User: What surface of this Carnobacteriaceae thioredoxin does the nanobody cover?

Target: MLNRGNYEEDIKEFIEITAEELEEKLASGEEAIVYIGKPVCPYCRKFVPKLDNVRKEQGLTIHYVNSQDTPTNPALQSIRAKMGVALVPSMVTVDGPGRFTNLNIDSSTSEEELIAVLRK

Starting nanobody: EVQLVESGGGLVQPGGSLRLSCAASGGTSSLDRMGWFRQAPGKEREFVAAIYRKYGYTAYADSVKGRFTISADNSKNTAYLQMNSLKPEDTAVYYCAKTSFFLWSDWGQGTLVTVSS

Backbone model:
């Protein structure tokens, strides 16, 4: 794989949100598909082109939480702990007030597998 | 049962415009995304445009960005596709769709758009 990470290009169509905004979506129940990752992570750089292809093919809206500052950002620490996001890349969905699902993907998850987990 | 009814297809010259409509009736979900796919003869169905009606988010295939605009009238449970600057390669059967969760689950019967050169 030669994608050496124009990460910014791969995520340009995602809607970047803060940890606080994700917490607000969870509290209100605004339905969302959320990718959590960071630009310096090689696994994230492997993953995002596949996610962007699925976004295009399925016409999805993908929200992105940049996890880079987790060591110094209490809101990131809190929402990641709440949603079980120990490692990145990670994906979660919100589908009701206080209701979320961790999709348990990793960088090796295929586009077909991504579609299958979103079908649930 | 959800029913989707498309209208507005037809024959148009290159450079012309058409407006497609898709009215939805029946059940709804809290995530109410409607959209359009198209299928040209001998090709696989491809995504065209989508709107999350509740939140106003839109998405477009690269091939139609800048030419097509999706919108919605929430009081009528209807989505619209304004197609401008039409090209022969836009010729296809256009299908309206909606999701019942995050993926497309309900489909209309389609409306034919022909862009003659």
């Amino acid at each position: 794989m030669l994608n050496r990470g124009n990460y910014e290009e791969d995520i340009k169509e995602f809607i970047e949100i803060t940890a606080e905004e994700l917490e607000e979506k969870l509290a209100s129940g605004e339905e969302a598909i959320v990718y959590i990752g960071k630009p310096v992570c090689p696994y994230c750089r492997k993953f995002v082109p596949k996610l962007d292809n699925v976004r295009k093919e399925q016409g999805l809206t993908i929200h992105y939480v940049n996890s880079q500052d987790t060591p110094t950002n209490p809101a990131l620490q809190s929402i990641r702990a709440k949603m079980g996001v120990a490692l990145v890349p990670s994906m979660v969905t919100v589908d009701g007030p206080g209701r979320f699902t961790n999709l348990n993907i990793d960088s090796s998850t295929s586009e077909e597998e991504l579609i299958a987990v979103l079908r649930k | 049962e959800v029913q989707l009814v498309e209208s507005g297809g037809g024959l148009v010259q290159p450079g012309g415009s058409l407006r497609l409509s898709c009215a939805a009736s029946g059940g709804t979900s809290s995530l109410d995304r409607m959209g359009w796919f198209r299928q040209a003869p001998g090709k696989e169905r491809e995504f065209v445009a989508a709107i999350y009606r509740k939140y106003g988010y839109t998405a477009y295939a690269d091939s139609v960005k800048g030419r097509f605009t999706i919108s919605a009238d929430n009081s009528k449970n209807t989505a619209y596709l304004q197609m401008n600057s039409l090209k022969p390669e836009d010729t296809a059967v256009y299908y309206c769709a909606k999701t019942s969760f995050f993926l497309w689950s309900d489909w209309g019967q389609g409306t034919l758009v022909t862009v003659s050169s």

Reply: It covers the ends of two helices, around target Gln58 and Leu118, and the neighbouring strands and loops. CDR3 lies against a largely hydrophobic patch, while CDR2 reaches target Glu30 and Thr61. Numbering is sequential along each chain. All structures and outcomes here are computed, not measured.

User: How do lysine in place of the binder's Asp32 and phenylalanine in place of Trp104 alter recognition?

Reply: Predicted recognition improves. In CDR1, Asp32 has no steady partner, whereas lysine forms a salt bridge with target Glu31. In CDR3, Phe104 loses tryptophan's hydrogen bond to the target's Gln58 backbone and only grazes Gln58 and Gly59. The charge pair is a plausible cause, but neither change is isolated. Both enter the working design.

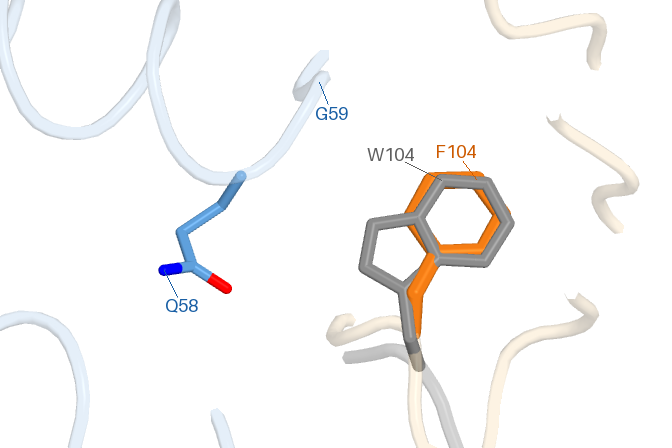
Phenylalanine in place of Trp104 near target Gln58 and Gly59, with the old side chain gray, the new one orange and target residues blue. Throughout, dashed lines are the polar contacts of just the one model drawn; only those that persist from model to model count as bonds in the text.

User: With phenylalanine in place of Tyr55 and lysine in place of Leu103, is the mutant stronger, weaker or the same?

Reply: Far weaker in the prediction, with no reliable placement on the target. Tyr55 in CDR2 rests against target Glu30, and Leu103 in CDR3 nestles among target Gln58, Ile115, Leu118 and Arg119. Burying a positive charge there could be costly, though the two changes are not separated.

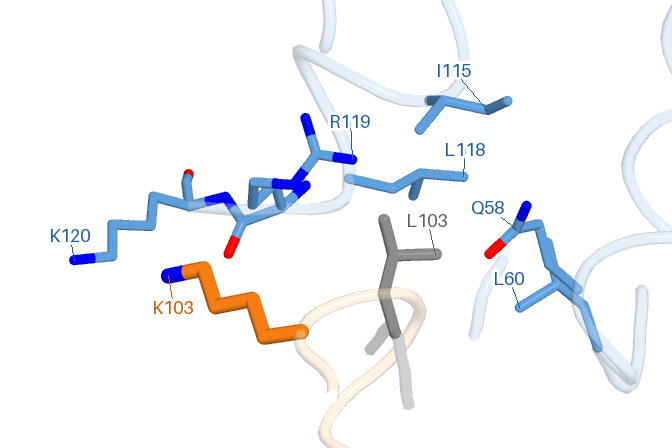
Lysine in place of Leu103, laid onto the earlier pose, near target Ile115, Leu118 and Arg119.

User: Would asparagine in place of Arg33, with glutamate in place of Phe104, improve, impair or maintain binding?

Reply: It likely impairs it severely, and the predicted pose becomes uncertain. Arg33 in CDR1 donates a hydrogen bond to the target's Gly59 backbone, which shorter asparagine may not reach. Glutamate also replaces a ring at the interface's edge with a charge. Either could be responsible.

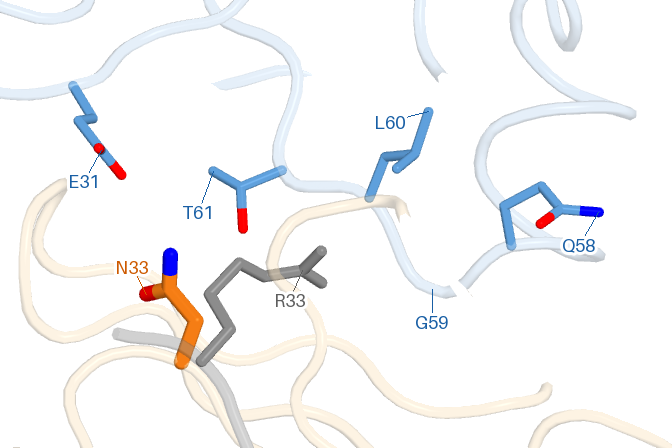
Asparagine in place of Arg33, laid onto the earlier pose, near target Gln58, Gly59 and Leu60.

User: With phenylalanine in place of Tyr55 and valine in place of Leu103, the mutant binds about as well as the working design. True or false?

Reply: False; it is predicted to bind better. Valine keeps leucine's four partners, and Phe55 touches target Glu31 as well as Glu30. Binder Arg33 gains a hydrogen bond to the target's Gln58 backbone, while binder Phe47 and Ala59 gain contacts with Gln58 and Gly59 respectively, suggesting a closer fit. Both changes are kept. Since the Lys103 mutant also has Phe55, its failure points to lysine.

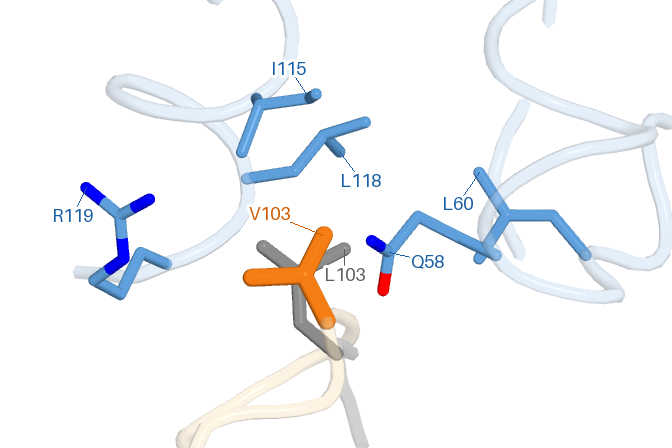
Valine in place of Leu103 among target Gln58, Ile115, Leu118 and Arg119.

User: Histidine in place of Lys32, with glutamine in place of Arg33, would impair recognition. True?

Reply: True, predicted recognition is greatly impaired, and no convincing complex emerges. Mostly neutral histidine is a poor substitute in the salt bridge to target Glu31, and glutamine may miss the Gln58 and Gly59 backbone that arginine reaches. Their separate costs are unknown.

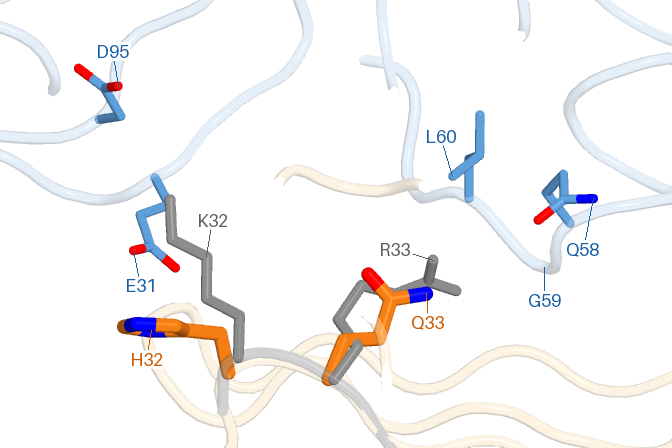
Histidine in place of Lys32 and glutamine in place of Arg33, laid onto the earlier pose, near target Glu31, Gln58 and Gly59.

User: What do asparagine in place of Arg33 and tyrosine in place of Phe104 do to recognition?

Reply: It worsens sharply in the prediction, leaving the binder's position unresolved. Both residues hold target Gln58: Arg33 bonds to its backbone, and Phe104 now lies against it and bonds through its own backbone. Disturbing either could loosen this region.

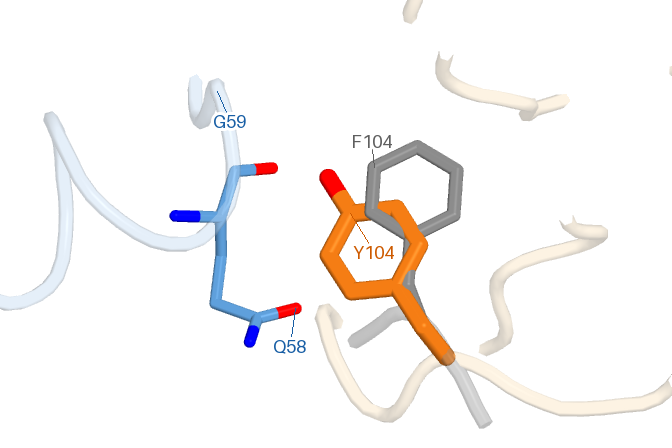
Tyrosine in place of Phe104, laid onto the earlier pose, near target Gln58 and Gly59.

User: Does glycine in place of Phe102 make a stronger binder, a weaker one or no difference?

Reply: A weaker one, as modelled. This CDR3 ring sits against target Ala32, Ile33, Thr93 and Leu118, and its backbone bonds to that of Leu118. Glycine merely brushes Leu60 and Leu118. Binder Phe101 picks up target Glu31, Ala32 and Ile33, perhaps compensating partly, but binder Arg33 and Phe47 lose their hold on Gln58, and Phe55 loses Glu31.

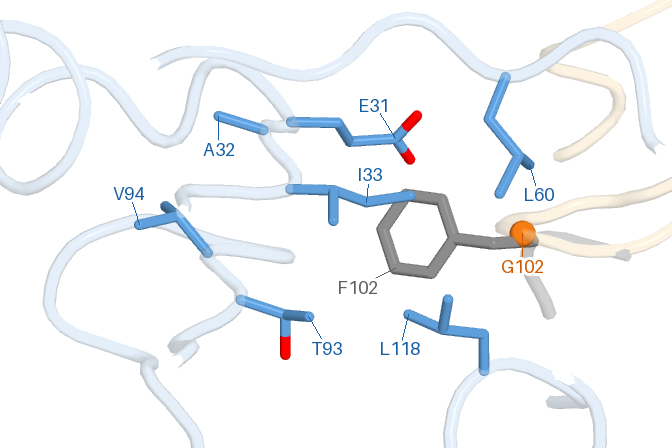
Glycine in place of Phe102 near target Ala32, Ile33, Thr93 and Leu118.

User: What is your estimate for glutamate in place of Lys32?

Reply: It likely impairs binding heavily; no dependable pose is predicted. The salt bridge gives way to a negative charge facing target Glu31, so repulsion is a reasonable inference. The starting design accommodates aspartate here, but that shorter side chain makes no steady contact.

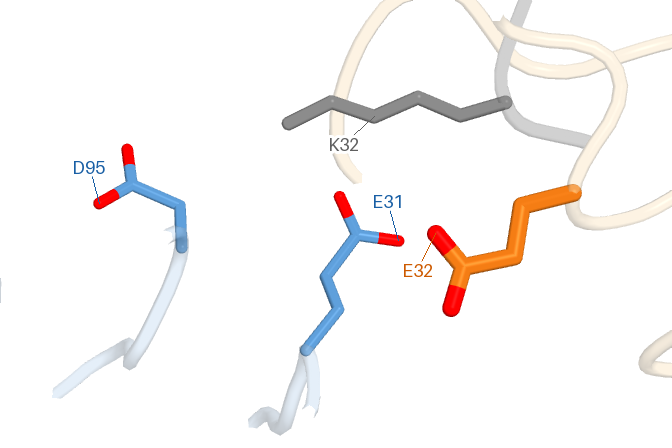
Glutamate in place of Lys32 near target Glu31 and Asp95.

User: Tryptophan in place of Tyr57, with leucine in place of Val103, leaves binding about equal. True or false?

Reply: False; predicted binding is far worse, without a settled pose. Tyr57 in CDR2 hydrogen-bonds to target Lys25 and Glu30, and tryptophan is bulkier and lacks its hydroxyl. Leucine fits at 103 in earlier designs, so tryptophan is the likelier cause, though it is not tested alone.

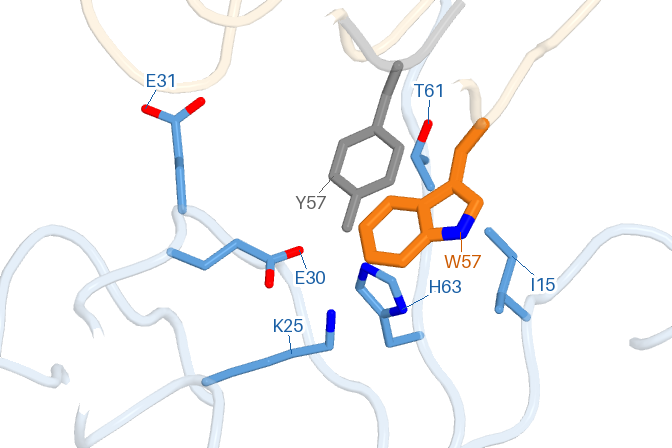
Tryptophan in place of Tyr57 near target Lys25, Glu30, Thr61 and His63.

User: Is it true that tyrosine in place of Phe104, by itself, would impair recognition?

Reply: True, and badly, according to the prediction, which finds no trustworthy arrangement. The contacts don't explain this: tyrosine could keep the backbone bond to target Gln58, and larger tryptophan fits in the starting design. It also means the earlier Asn33 and Tyr104 mutant cannot convict asparagine.

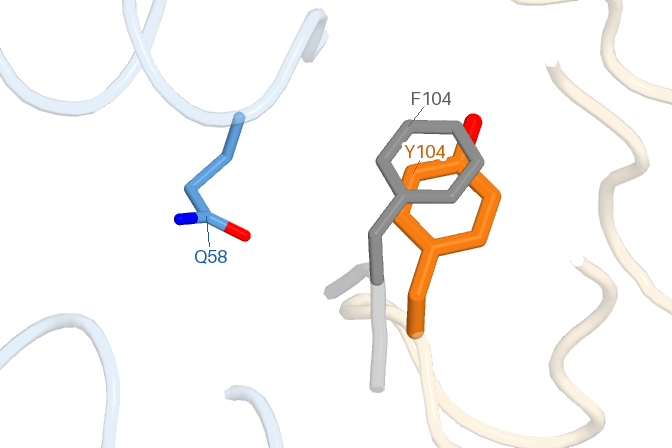
Tyrosine in place of Phe104 beside target Gln58.

User: How does tyrosine in place of Ser100 affect recognition?

Reply: Predicted recognition worsens. This CDR3 serine hydrogen-bonds to the backbone of target Arg119, whereas tyrosine only skims Leu118 and Arg119. Binder Phe101 also loses contact with target Asp95 and Leu118. The ring probably cannot put its hydroxyl where serine does.

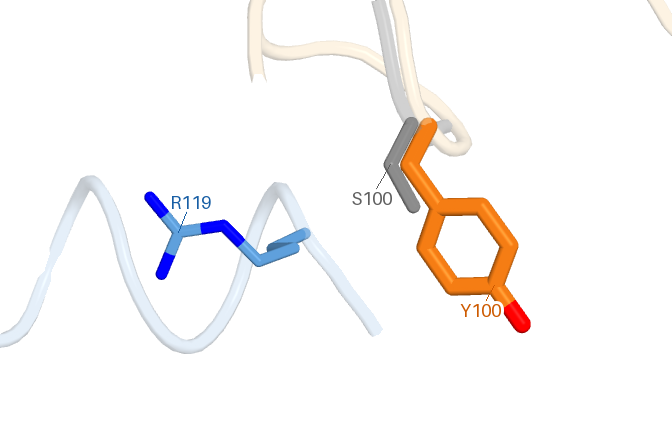
Tyrosine in place of Ser100 beside target Arg119.

User: Stronger, weaker or unchanged with glutamine in place of Ala50 and tyrosine in place of Phe55?

Reply: Much weaker by prediction, with no clear docking position. Ala50 sits just within reach of target Gly59, so glutamine may crowd that loop. Phe55 lies along target Glu30 and Glu31, but earlier designs tolerate tyrosine there. That casts suspicion on glutamine without isolating it.

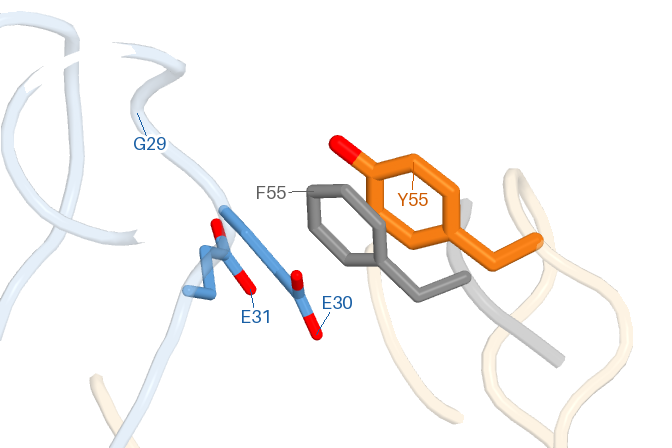
Tyrosine in place of Phe55 near target Gly29, Glu30 and Glu31.

User: Would leucine in place of Phe102 and phenylalanine in place of Val103 help, harm or preserve binding?

Reply: They likely harm it greatly, and the modelled complex is unreliable. Leucine may underfill the space by target Ala32, Ile33 and Thr93, while phenylalanine may overfill valine's niche by Ile115 and Leu118. Both remain hydrophobic, which suggests that shape matters.

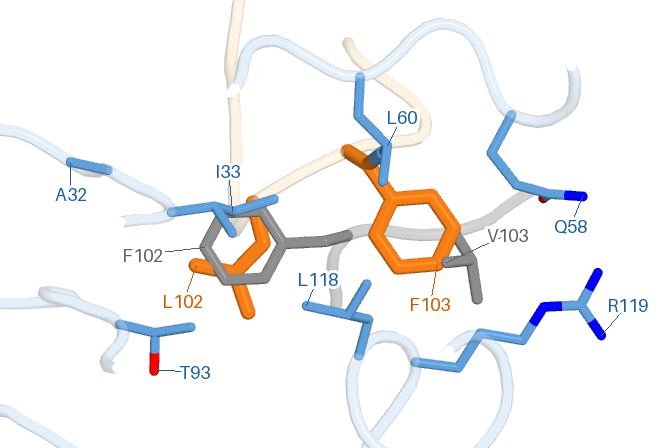
Leucine in place of Phe102 and phenylalanine in place of Val103 near target Ile33, Gln58, Thr93 and Leu118.

User: A mutant with tyrosine in place of both Lys32 and Phe102 matches the working design. True or false?

Reply: False; it is expected to bind far worse, and its pose is in doubt. Tyr32 cannot form the salt bridge to target Glu31, and Tyr102 brings a hydroxyl to the largely nonpolar patch around Ala32 and Ile33. Either could explain the loss.

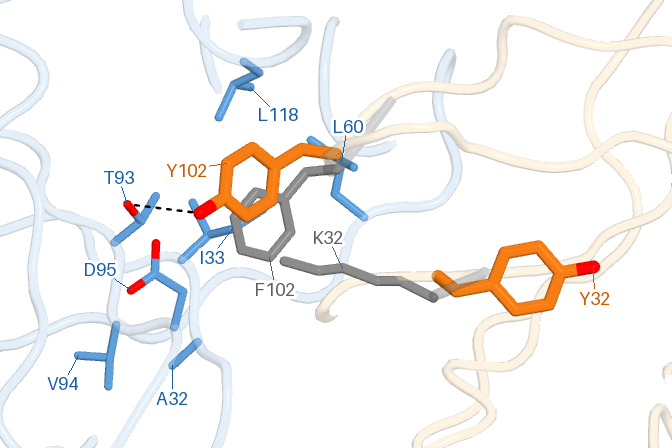
Tyrosine in place of Lys32 and Phe102 near target Ala32, Ile33, Thr93 and Asp95.

User: Glutamine in place of Lys32, with tryptophan in place of Val103, would impair recognition. True?

Reply: True; predicted recognition falls steeply, with no credible binding mode. Glutamine removes the charge paired with target Glu31, and tryptophan is probably too large for the space among Gln58, Ile115, Leu118 and Arg119. The blame cannot be divided.

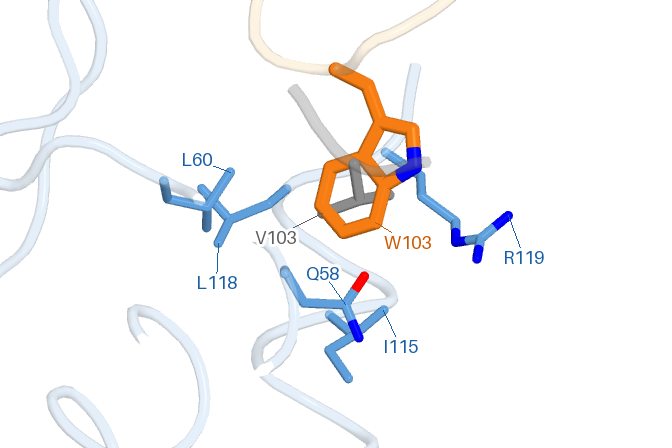
Tryptophan in place of Val103 near target Gln58, Ile115, Leu118 and Arg119.

User: How does asparagine in place of Phe101 alter recognition?

Reply: Predicted recognition improves greatly. In CDR3, Phe101 leans on target Asp95, Leu118, Arg119 and Lys120. Asparagine keeps the last three and adds hydrogen bonds to the backbone of Leu118 and Lys120. Binder Phe102 meanwhile gains target Glu31 and loses its packing against Leu118, though their backbone bond remains. Exposed backbone at a helix end plausibly suits an amide better than a ring. This change is kept.

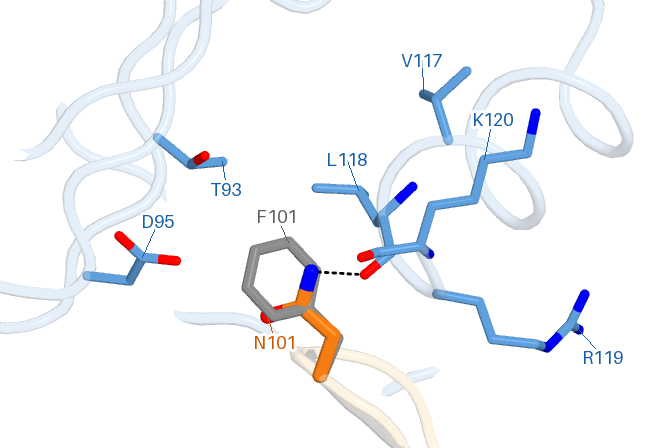
Asparagine in place of Phe101 near target Leu118, Arg119 and Lys120.

User: Which design is best overall?

Reply: The one with Lys32, Phe55, Asn101, Val103 and Phe104. It is predicted to bind far better than the start, with a confidently modelled interface.

Final nanobody: EVQLVESGGGLVQPGGSLRLSCAASGGTSSLKRMGWFRQAPGKEREFVAAIYRKFGYTAYADSVKGRFTISADNSKNTAYLQMNSLKPEDTAVYYCAKTSNFVFSDWGQGTLVTVSS

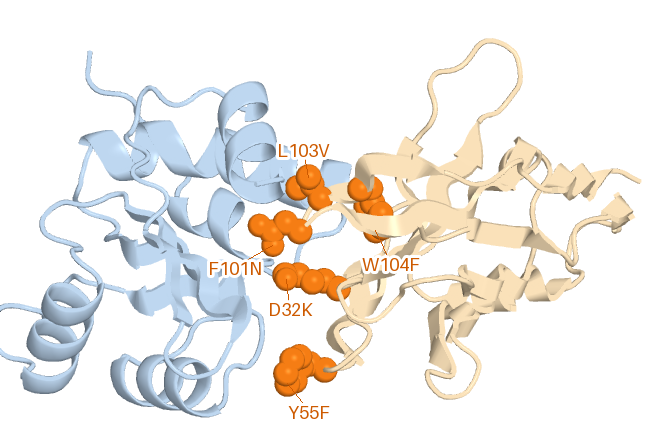
The whole final complex, with the target pale blue, the binder pale orange and side chains that differ from the start as orange spheres.

User: What does this target want from a binder?

Reply: In CDR3, the predictions favor small polar Ser100 and Asn101, which bond to the target's backbone from Leu118 to Lys120. They favor Phe102 against target Ala32, Ile33 and Thr93, compact hydrophobic Val103 beside Ile115 and Leu118, and Phe104 at Gln58.

In CDR1, they favor Lys32 opposite target Glu31. The best design also retains Arg33 for the Gln58 and Gly59 backbone, and Tyr57 for Lys25 and Glu30, with Phe55 alongside, though none of these three is tested alone.

Single changes argue against glutamate at binder position 32, tyrosine at 100 or 104, and glycine at 102, and the matched pair argues against lysine at 103. With less certainty, the predictions also discourage rings at 103, added bulk at 50 or 57, and shorter side chains at 33.